The starting design is an antibody Fv modelled against the helices of YlbF, a cell fate regulator from Halanaerobium. It sits mainly on its heavy chain.

Target sequence: MATVMEYAEDLAEAIVDSQEFQDLREKEEKMVEDEDAKTMLDELNAKYQQAQMMQQNGQQMSDEQKQELQVMEQKMKQNDKIAEFYEAQNHFNQLMNSVNQVITQKLQGQEEDAE

Starting design: VH: QVQLVQSGAEVKKPGSSVKVSCKASGGFEFMYEYGWVRQAPGQGLEWVGSVDLFFDTPNYARKFQGRVTITADKSSNIAYMELTSLRFEDTAVYYCARFRDPFIRSLLPGLSDGNDVWGQGTTVTVSS VL: QSALTQPPSASGSPGQSVTISCTGTYNDPGLFDSVSWYQQHAGKVPKLMIFENSKRPSGVPDRFSGSKSGNTASLTVSGLQAEDEADYYCSSEDGGTNTRVFGGGTKLTVL

Computed backbone of the complex, before any changes:
């Protein structure tokens, strides 16, 4: 009979081999290599850092600056590579939640029996 | 600039449901999630769940999975939490709050998480 | 399964320093890399005191400081004042499940 750790290694291999994990890795690579996505993320990060520095100096973004930021955020939302990576992450998180649920339900069943 | 204003106190019987609302008076912000944290009398803070406005994805604490539904109406800027099959231990103050989206945090670390925005809380009492 | 462990209480005299710990059960990427600290006075909404491990929101005194080393985050309150008496909670994201978790809370008493 395999030990707990031997079963854990088998589970880890199954997770790595899953369609959800492979899809996550593929979509991440495609997003990282996409120049449009990289440019949008770099520009958004710079704008957020600028806003943070303005706030530290007691300043607020103008209405024009807020509008520009909203346009950049909307462009990010419309980028297919970013959206596909997010969806792949959600599918993988659903898999991991299901695995954790199986374990948690088994442990709770033992506690209820031991009452 | 943004304020979260919640609906009023509720008294409910066991087995019933409650739906609490949370209006973002300055409007929703797409790069954040809007979530719910509860606090039972004399107890600590407990995360219930959230909804992501960027991709419209809800996330729930495992303890509440199957009993909670969190939604957001972007046209009215109101988020909702509905909790069903109420029990006595669901008696708590329910806060709505804004949090930086975990996915967005990894991609956009420049987005600050220091802008503290919480609603005033909604007391839900479950009694027979 | 994942939990943030805090001591249930802490105390100090006016002018002293007190450190409150917050220990995570997992050392997973995305869990515990961005710790927040909240202050809650009785009957009030929580107030953010520290975010991103060590940063202070505008308006929070610099006698509140945060740090993180490995699986443990710390909130240090120096120059204790009577108004610092409150409950303090740490919080972090669980990146493996896209959820959030709060510590059990620490009641800080100023003697």
């Amino acid at each position: 009979m395999a030990t707990v750790m031997e079963y854990a290694e088998d589970l880890a291999e199954a997770i790595v081999d899953s369609q959800e994990f492979q899809d996550l890795r593929e979509k991440e690579e495609k997003m990282v290599e996409d120049e449009d996505a990289k440019t949008m993320l770099d520009e958004l990060n710079a704008k957020y850092q600028q806003a943070q520095m303005m706030q530290q100096n007691g300043q607020q973004m103008s209405d024009e600056q807020k509008q520009e930021l909203q346009v950049m955020e909307q462009k990010m939302k419309q980028n297919d590579k970013i959206a596909e990576f997010y969806e792949a992450q959600n599918h993988f998180n659903q898999l991991m939640n299901s695995v954790n649920q199986v374990i948690t339900q088994k442990l709770q069943g033992q506690e209820e029996d031991a009452e | 600039q943004v304020q979260l204003v919640q609906s009023g106190a509720e008294v409910k019987k066991p087995g019933s449901s409650v739906k609490v609302s949370c209006k973002a008076s300055g409007g929703f912000e797409f790069m954040y999630e809007y979530g719910w944290v509860r606090q039972a009398p004399g107890q600590g803070l407990e995360w219930v769940g959230s909804v992501d406005l960027f991709f419209d994805t809800p996330n729930y604490a495992r303890k509440f999975q199957g009993r909670v539904t969190i939604t957001a109406d972007k046209s009215s800027n109101i988020a909702y939490m509905e909790l069903t099959s109420l029990r006595f231990e669901d008696t708590a103050v329910y806060y709505c709050a804004r949090f930086r989206d975990p996915f967005i945090r990894s991609l956009l670390p420049g987005l600050s998480d220091g802008n503290d925005v919480w609603g005033q809380g909604t007391t839900v009492t479950v009694s027979s | 399964q994942s939990a943030l462990t805090q001591p249930p209480s802490a105390s100090g005299s006016p002018g002293q320093s007190v450190t409150i710990s917050c220990t995570g059960t997992y050392n997973d990427p995305g869990l515990f890399d961005s710790v927040s600290w909240y202050q809650q006075h009785a009957g009030k909404v929580p107030k953010l005191m520290i975010f991103e491990n060590s940063k202070r929101p505008s308006g929070v005194p610099d006698r509140f400081s945060g740090s993180k080393s490995g699986n443990t985050a710390s909130l240090t309150v120096s120059g204790l004042q009577a108004e610092d008496e409150a409950d303090y909670y740490c919080s972090s994201e669980d990146g493996g499940t896209n959820t959030r978790v709060f510590g059990g809370g620490t009641k800080l008493t100023v003697l």

All structures and outcomes here are computational predictions, with no experimental check. Numbering is sequential along each chain, and binder residues are marked heavy-chain or light-chain.

In CDR-H3, heavy-chain F103 rests on target I82, F85 and Y86, while heavy-chain L107 and L108 cover a patch that includes target L41, L44 and F85. CDR-H2 adds two phenylalanines and hydrogen bonds to target Y86. The light chain contributes little. Each variant is built on and compared with the reference, the best design up to that point.

## Variant 1: CDR-H3 and CDR-L3

Heavy-chain F103L shrinks the residue on target I82, F85 and Y86, and light-chain N98Q lengthens one that grazes target Q89, N90 and N93. The variant is about level by the score and is not kept. The leucine meets target Y86, Q89 and N90, and the glutamine lies against N93. Heavy-chain F54, D101 and I104 gain contacts with target Y86, perhaps offsetting the lost ring.

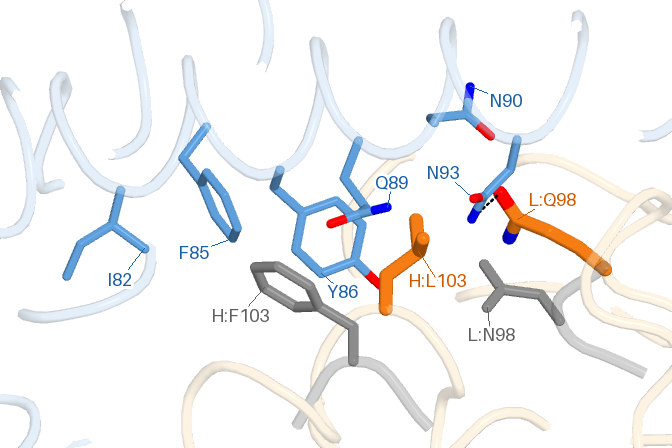
Heavy-chain F103L and light-chain N98Q near target F85, Y86 and N93, with old side chains gray, new ones orange and target residues blue. The close-ups each come from a single predicted structure, whose polar contacts are dashed; the discussion ignores those that don't recur across predictions.

## Variant 2: CDR-H2 and CDR-H3

Heavy-chain F54Y/G110P adds a hydroxyl to the ring on target M76 and K77 and replaces a glycine whose backbone hydrogen-bonds to target N45. The result is far inferior by the score. No reliable binding pose emerges. Proline may restrict the loop's backbone, or the hydroxyl may be awkward to bury.

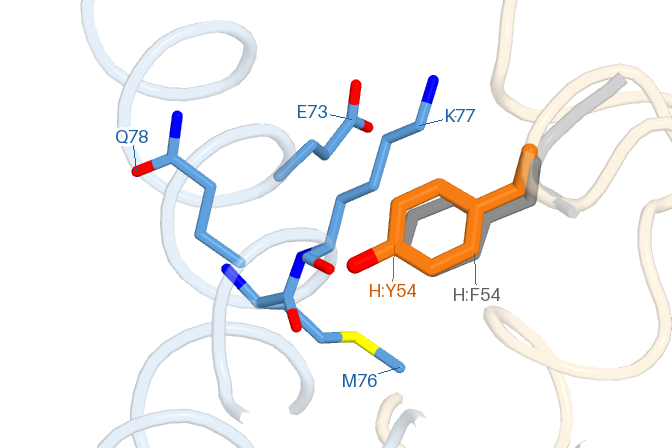
Heavy-chain F54Y, laid onto the earlier design's pose, near target E73, M76 and K77.

## Variant 3: CDR-H2 and CDR-H3

Heavy-chain F55L/L107G/G110S alters the ring on target A83 and Y86, the leucine on target M31, L41 and F85, and the glycine bonded to target N45. By the score it falls far below the reference. The Fv cannot be placed with confidence. Stripping away the leucine's hydrophobic side chain is a plausible cause, though it is not tested alone.

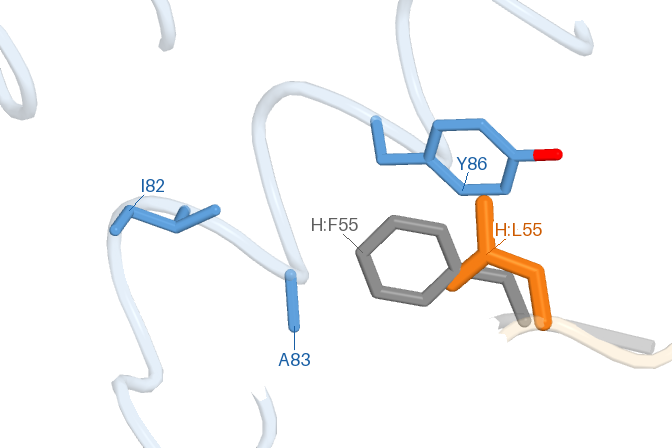
Heavy-chain F55L, laid onto the earlier design's pose, beside target I82, A83 and Y86.

## Variant 4: CDR-H2 and CDR-H3

Heavy-chain F54P/L107P/P109W replaces the ring on target M76 and K77, the leucine on target M31, L41 and F85, and a proline against target N45. This combination is far inferior by the score. Its pose is uncertain. Removing two large hydrophobic side chains while redistributing prolines probably disturbs both packing and loop shape.

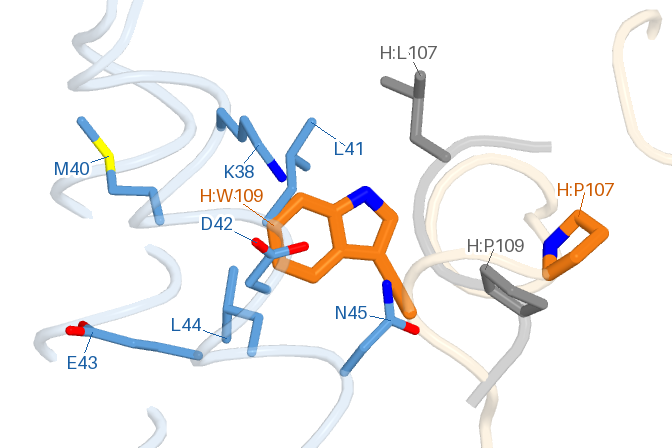
Heavy-chain P109W/L107P, laid onto the earlier design's pose, near target L41, L44 and N45.

## Variant 5: CDR-H3 and CDR-L3

Heavy-chain G110K replaces the glycine bonded to target N45, and light-chain G96F puts a ring where glycine only skims target N93 and M96. The pair is superior by the score and becomes the reference. The lysine merely brushes target N45 and Q49, whereas the phenylalanine settles on M96, a good match for an aromatic ring and the likelier source of the gain. Heavy-chain S106 also picks up a hydrogen bond to target Q89.

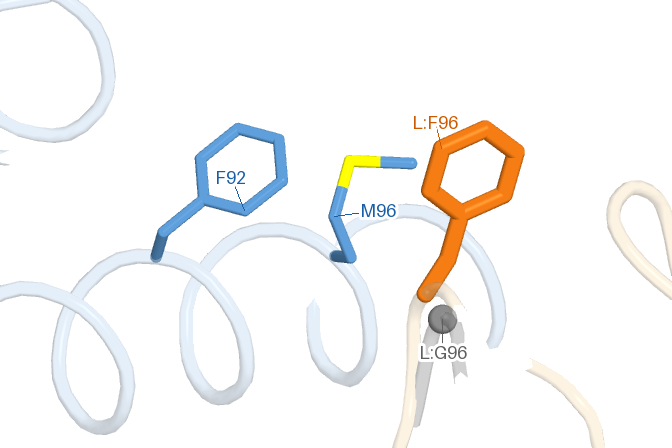
Light-chain G96F beside target F92 and M96.

## Variant 6: CDR-H2, CDR-H3 and CDR-L3

Heavy-chain D52E/D116T comes with light-chain G95S. Of the old residues, only heavy-chain D52 has a steady contact, a hydrogen bond to target Y86. The score rates the variant superior, and all three substitutions carry forward. The glutamate gives up that bond, the threonine has no lasting contact, and the serine just reaches target N93. Heavy-chain F54 gains target E73, and the heavy-chain S112 backbone bond moves from target Q52 to Y48. These changes do not clearly explain the improvement.

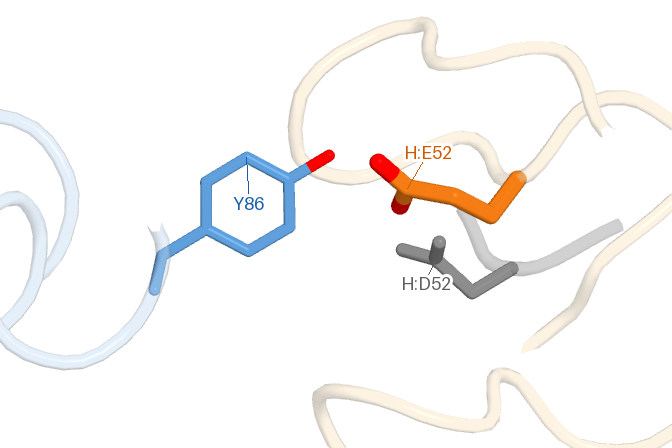
Heavy-chain D52E beside target Y86.

## Variant 7: CDR-H1, CDR-H2 and CDR-L1

Heavy-chain E29D/F54W shortens a residue at the edge of target M61 and enlarges the ring on target E73, M76 and K77. Light-chain Y26F changes one that grazes target L107. Together they are far inferior by the score. The aspartate stays peripheral, the tryptophan trades target K77 for L44 and M72, and the new phenylalanine rests on target I103 and L107. Added packing does not ensure a better fit, and the indole may be too bulky here.

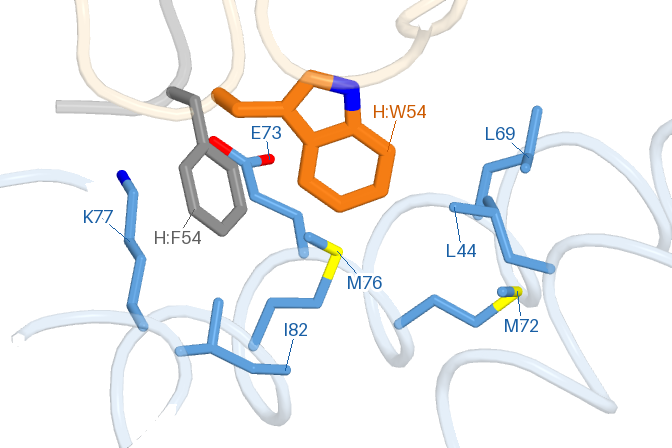
Heavy-chain F54W among target L44, M72, E73, M76 and K77.

## Variant 8: CDR-H1 and CDR-L1

Heavy-chain F30Y adds a hydroxyl to a ring now seated on target L44, L69 and E73, and light-chain Y26F again alters the light contact with target L107. The outcome is inferior by the score. The tyrosine leaves its site for target Q74, and the light-chain phenylalanine finds no steady partner. The leucine-lined site probably disfavors a polar tip.

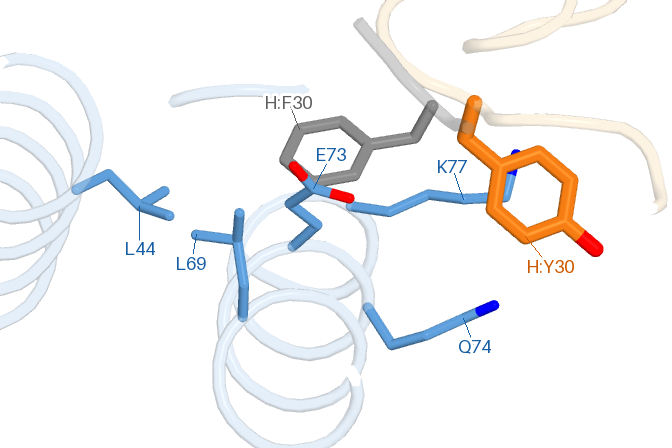
Heavy-chain F30Y near target L44, L69, E73 and Q74.

## Variant 9: CDR-H3 and CDR-L3

Heavy-chain K110G restores glycine where lysine skims target Y48 and Q49, and light-chain T97S trims a residue lying against target N97. This variant proves superior by the score and takes over as the reference. Both new residues make only faint contact, with target Y48 and N97 respectively, so the contacts offer little explanation. Smaller side chains may let the loops settle more easily.

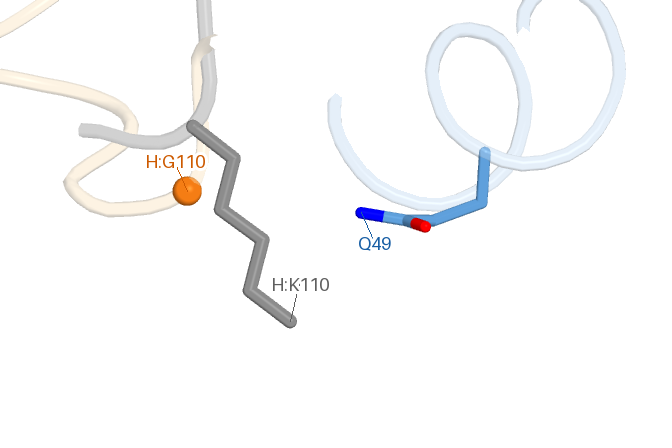
Heavy-chain K110G near target Q49.

## Variant 10: CDR-H3 and CDR-L3

Heavy-chain N115R replaces a hydrogen-bond partner of target Q55, and light-chain S97G removes a side chain that brushes target N97. By the score, the pair is far inferior. Arginine lies against target Q55 without the bond, the glycine loses contact, and heavy-chain F30 comes off target L44. The long charged side chain may fit poorly, or glycine may loosen CDR-L3.

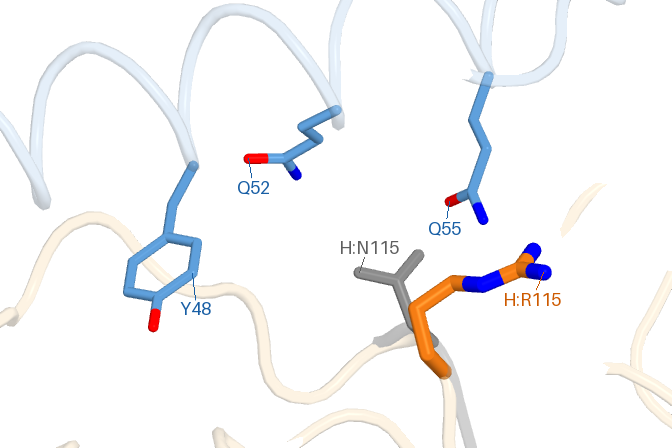
Heavy-chain N115R near target Y48, Q52 and Q55.

## Variant 11: CDR-H3

Heavy-chain S106L/S112D changes two serines, the first hydrogen-bonded to target Q89 and the second bonded through its backbone to target Y48. The reference remains far superior by the score. Leucine meets target F85 and Q89, aspartate only grazes Q52, and both bonds disappear. The extra hydrophobic contact seems a poor exchange for these polar links.

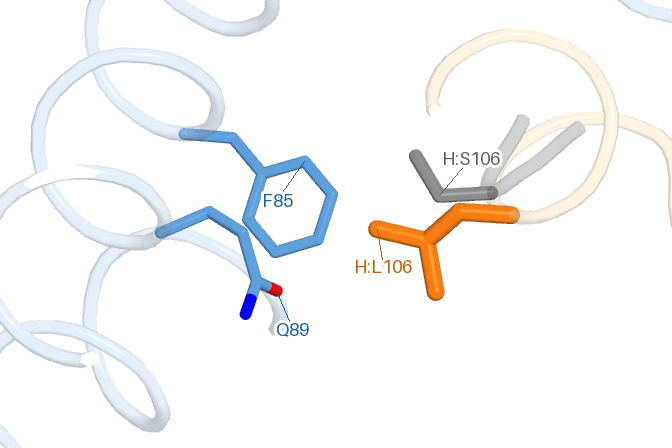
Heavy-chain S106L beside target F85 and Q89.

## Variant 12: CDR-H3

Heavy-chain F103W/S106T enlarges the ring on target I82, F85 and Y86 and branches the serine bonded to target Q89. The score marks this as far inferior. Tryptophan shifts to target Y86 and Q89, and threonine holds no steady contact. Heavy-chain F30 also loses target L44 and L69, suggesting that added bulk in CDR-H3 unsettles packing beyond the loop.

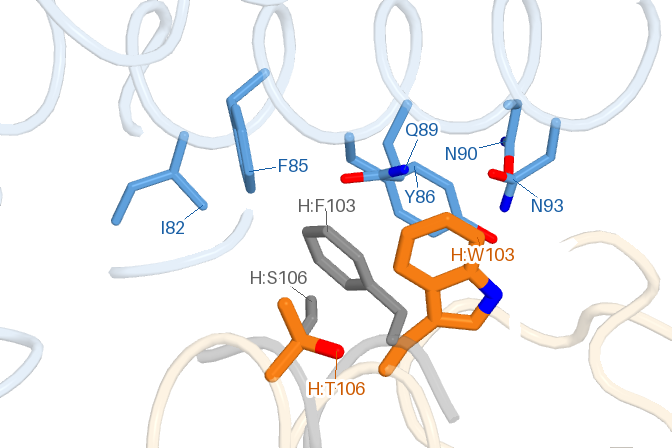
Heavy-chain F103W/S106T near target I82, F85, Y86 and Q89.

## Variant 13: CDR-H3

Heavy-chain L111N/N115Y makes the residue on target Y48 polar and the partner of target Q55 aromatic. It comes out inferior by the score. The asparagine stays on target Y48 and adds a hydrogen bond to N45, while the tyrosine rests on Q55 without bonding. An amide probably covers the Y48 ring less well than leucine, though either substitution could be responsible.

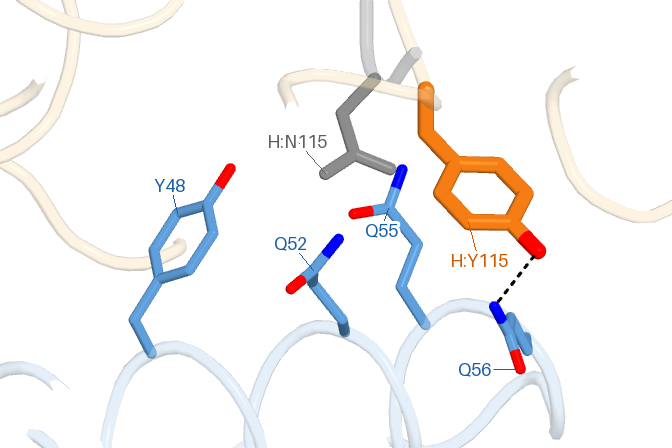
Heavy-chain N115Y near target Y48, Q52 and Q55.

## Variant 14: CDR-H3 and CDR-L3

Heavy-chain S112R changes the serine whose backbone bonds to target Y48. Light-chain S95A/F96L alters a faint contact with target N93 and the ring on target M96, whose backbone now bonds to target N97. The variant ranks far inferior by the score. Arginine keeps the Y48 bond and alanine stays near N93, while leucine retains M96 but not the N97 bond. Poorer seating of CDR-L3, or the arginine's bulk and charge, may account for the drop.

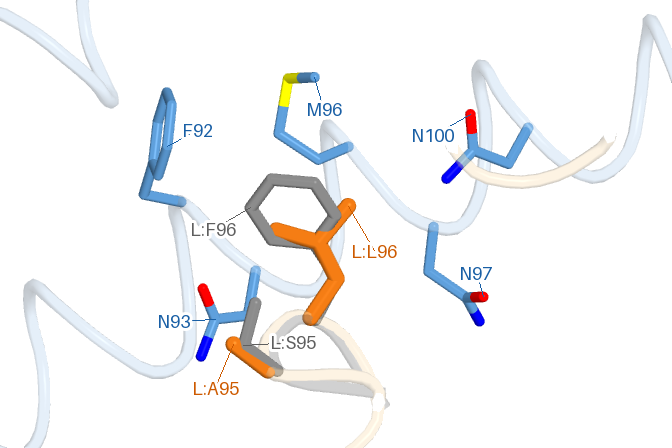
Light-chain F96L/S95A near target N93, M96 and N97.

## Variant 15: CDR-H1 and CDR-L3

Heavy-chain F30Y modifies the ring on target L44, L69, E73 and M76. Light-chain F96R/S97G replaces the residues facing target M96 and N97. The design is far inferior by the score. Its pose shifts, the tyrosine again ends up by target Q74, and neither light-chain residue holds a contact. Two hydrophobic anchors appear to be lost at once.

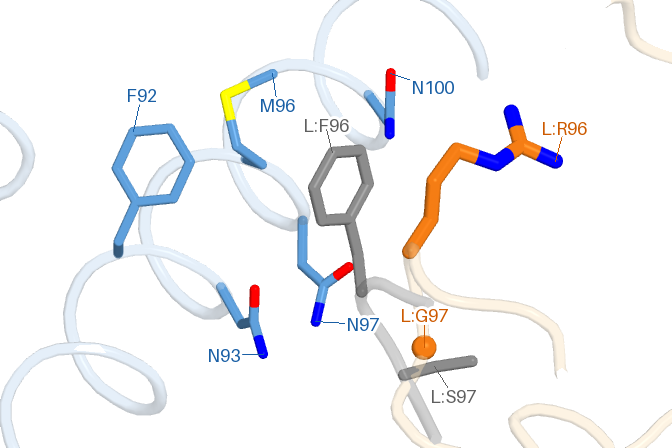
Light-chain F96R/S97G near target F92, M96 and N97.

## Variant 16: CDR-H3

Heavy-chain G110S/N115S puts serines in place of the glycine skimming target Y48 and the asparagine bonded to target Q55. The score is essentially unchanged, and the reference stands. Heavy-chain S110 hydrogen-bonds to target N45, while heavy-chain S115 only brushes Q52 and Q55. One new bond may balance the one lost. This also suggests that G110S is not the main problem in variant 3.

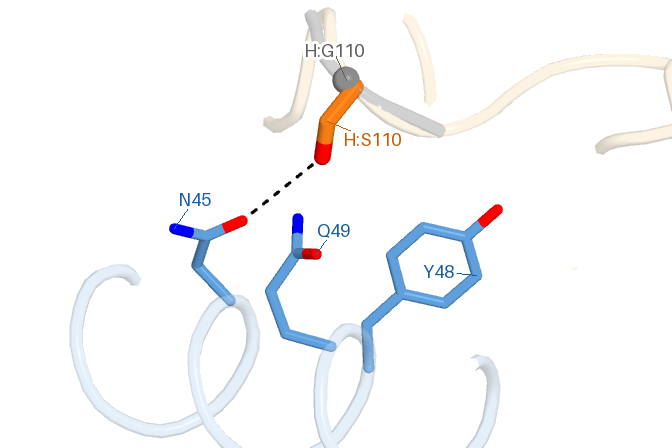
Heavy-chain G110S near target N45, Y48 and Q49.

## Variant 17: CDR-H2 and CDR-H3

Heavy-chain T57N/S106N swaps amides for the hydroxyls bonded to target Y86 and Q89. This pair is inferior by the score. Heavy-chain N57 preserves the Y86 bond, but heavy-chain N106 makes only slight contact with Q89. Like leucine and threonine, asparagine fails to reproduce the serine's bond, which suggests a tight geometric requirement.

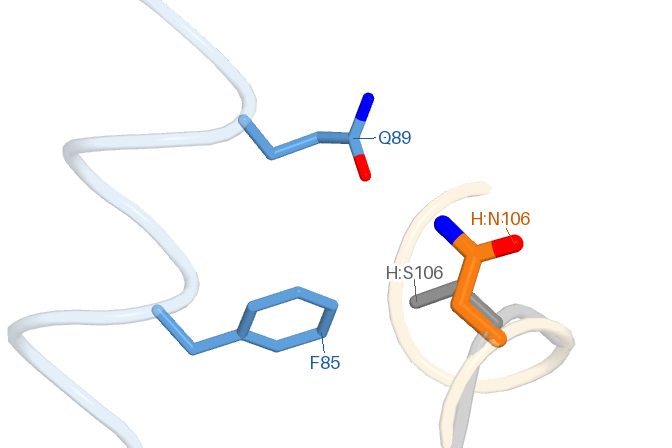
Heavy-chain S106N beside target F85 and Q89.

## The final design

Variant 9 is the best overall, far superior to the start by the score, with a confidently predicted interface. It carries heavy-chain D52E/D116T and light-chain G95S/G96F/T97S.

Final design: VH: QVQLVQSGAEVKKPGSSVKVSCKASGGFEFMYEYGWVRQAPGQGLEWVGSVELFFDTPNYARKFQGRVTITADKSSNIAYMELTSLRFEDTAVYYCARFRDPFIRSLLPGLSDGNTVWGQGTTVTVSS VL: QSALTQPPSASGSPGQSVTISCTGTYNDPGLFDSVSWYQQHAGKVPKLMIFENSKRPSGVPDRFSGSKSGNTASLTVSGLQAEDEADYYCSSEDSFSNTRVFGGGTKLTVL

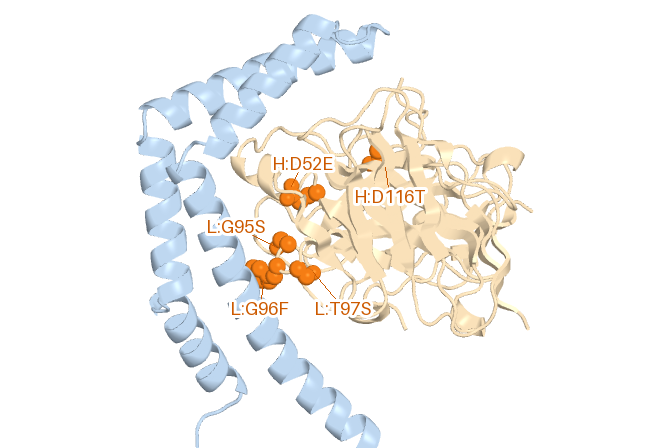
The whole final complex, with the target pale blue, the binder pale orange and side chains that differ from the start as orange spheres.

## What the target wants

Because substitutions come in groups, single-position preferences are inferences. The predictions favor a hydrophobic heavy-chain core: F30 on target L44, L69 and M76, F54 on M76 and K77, and F55 and F103 around Y86. Heavy-chain leucines complete it, with L107 on target M31, L41 and F85, L108 on L44, and L111 on Y48. Light-chain F96 adds an aromatic anchor on target M96.

Around that core, they favor compact polar residues: heavy-chain T57 bonding to target Y86, S106 to Q89, S112 through its backbone to Y48, and N115 to Q55. Small residues suit heavy-chain position 110, and serine suits light-chain position 97. Leucine at heavy-chain 103 and serines at heavy-chain 110 and 115 appear tolerable in the combinations tried.

The predictions disfavor variants that put tyrosine at heavy-chain 30, tryptophan at heavy-chain 54 or 103, or anything larger than serine at heavy-chain 106. The same holds for new prolines in the heavy-chain contact loops, charged residues at heavy-chain 112 or 115, glycine at light-chain 97, and giving up heavy-chain L107 or light-chain F96.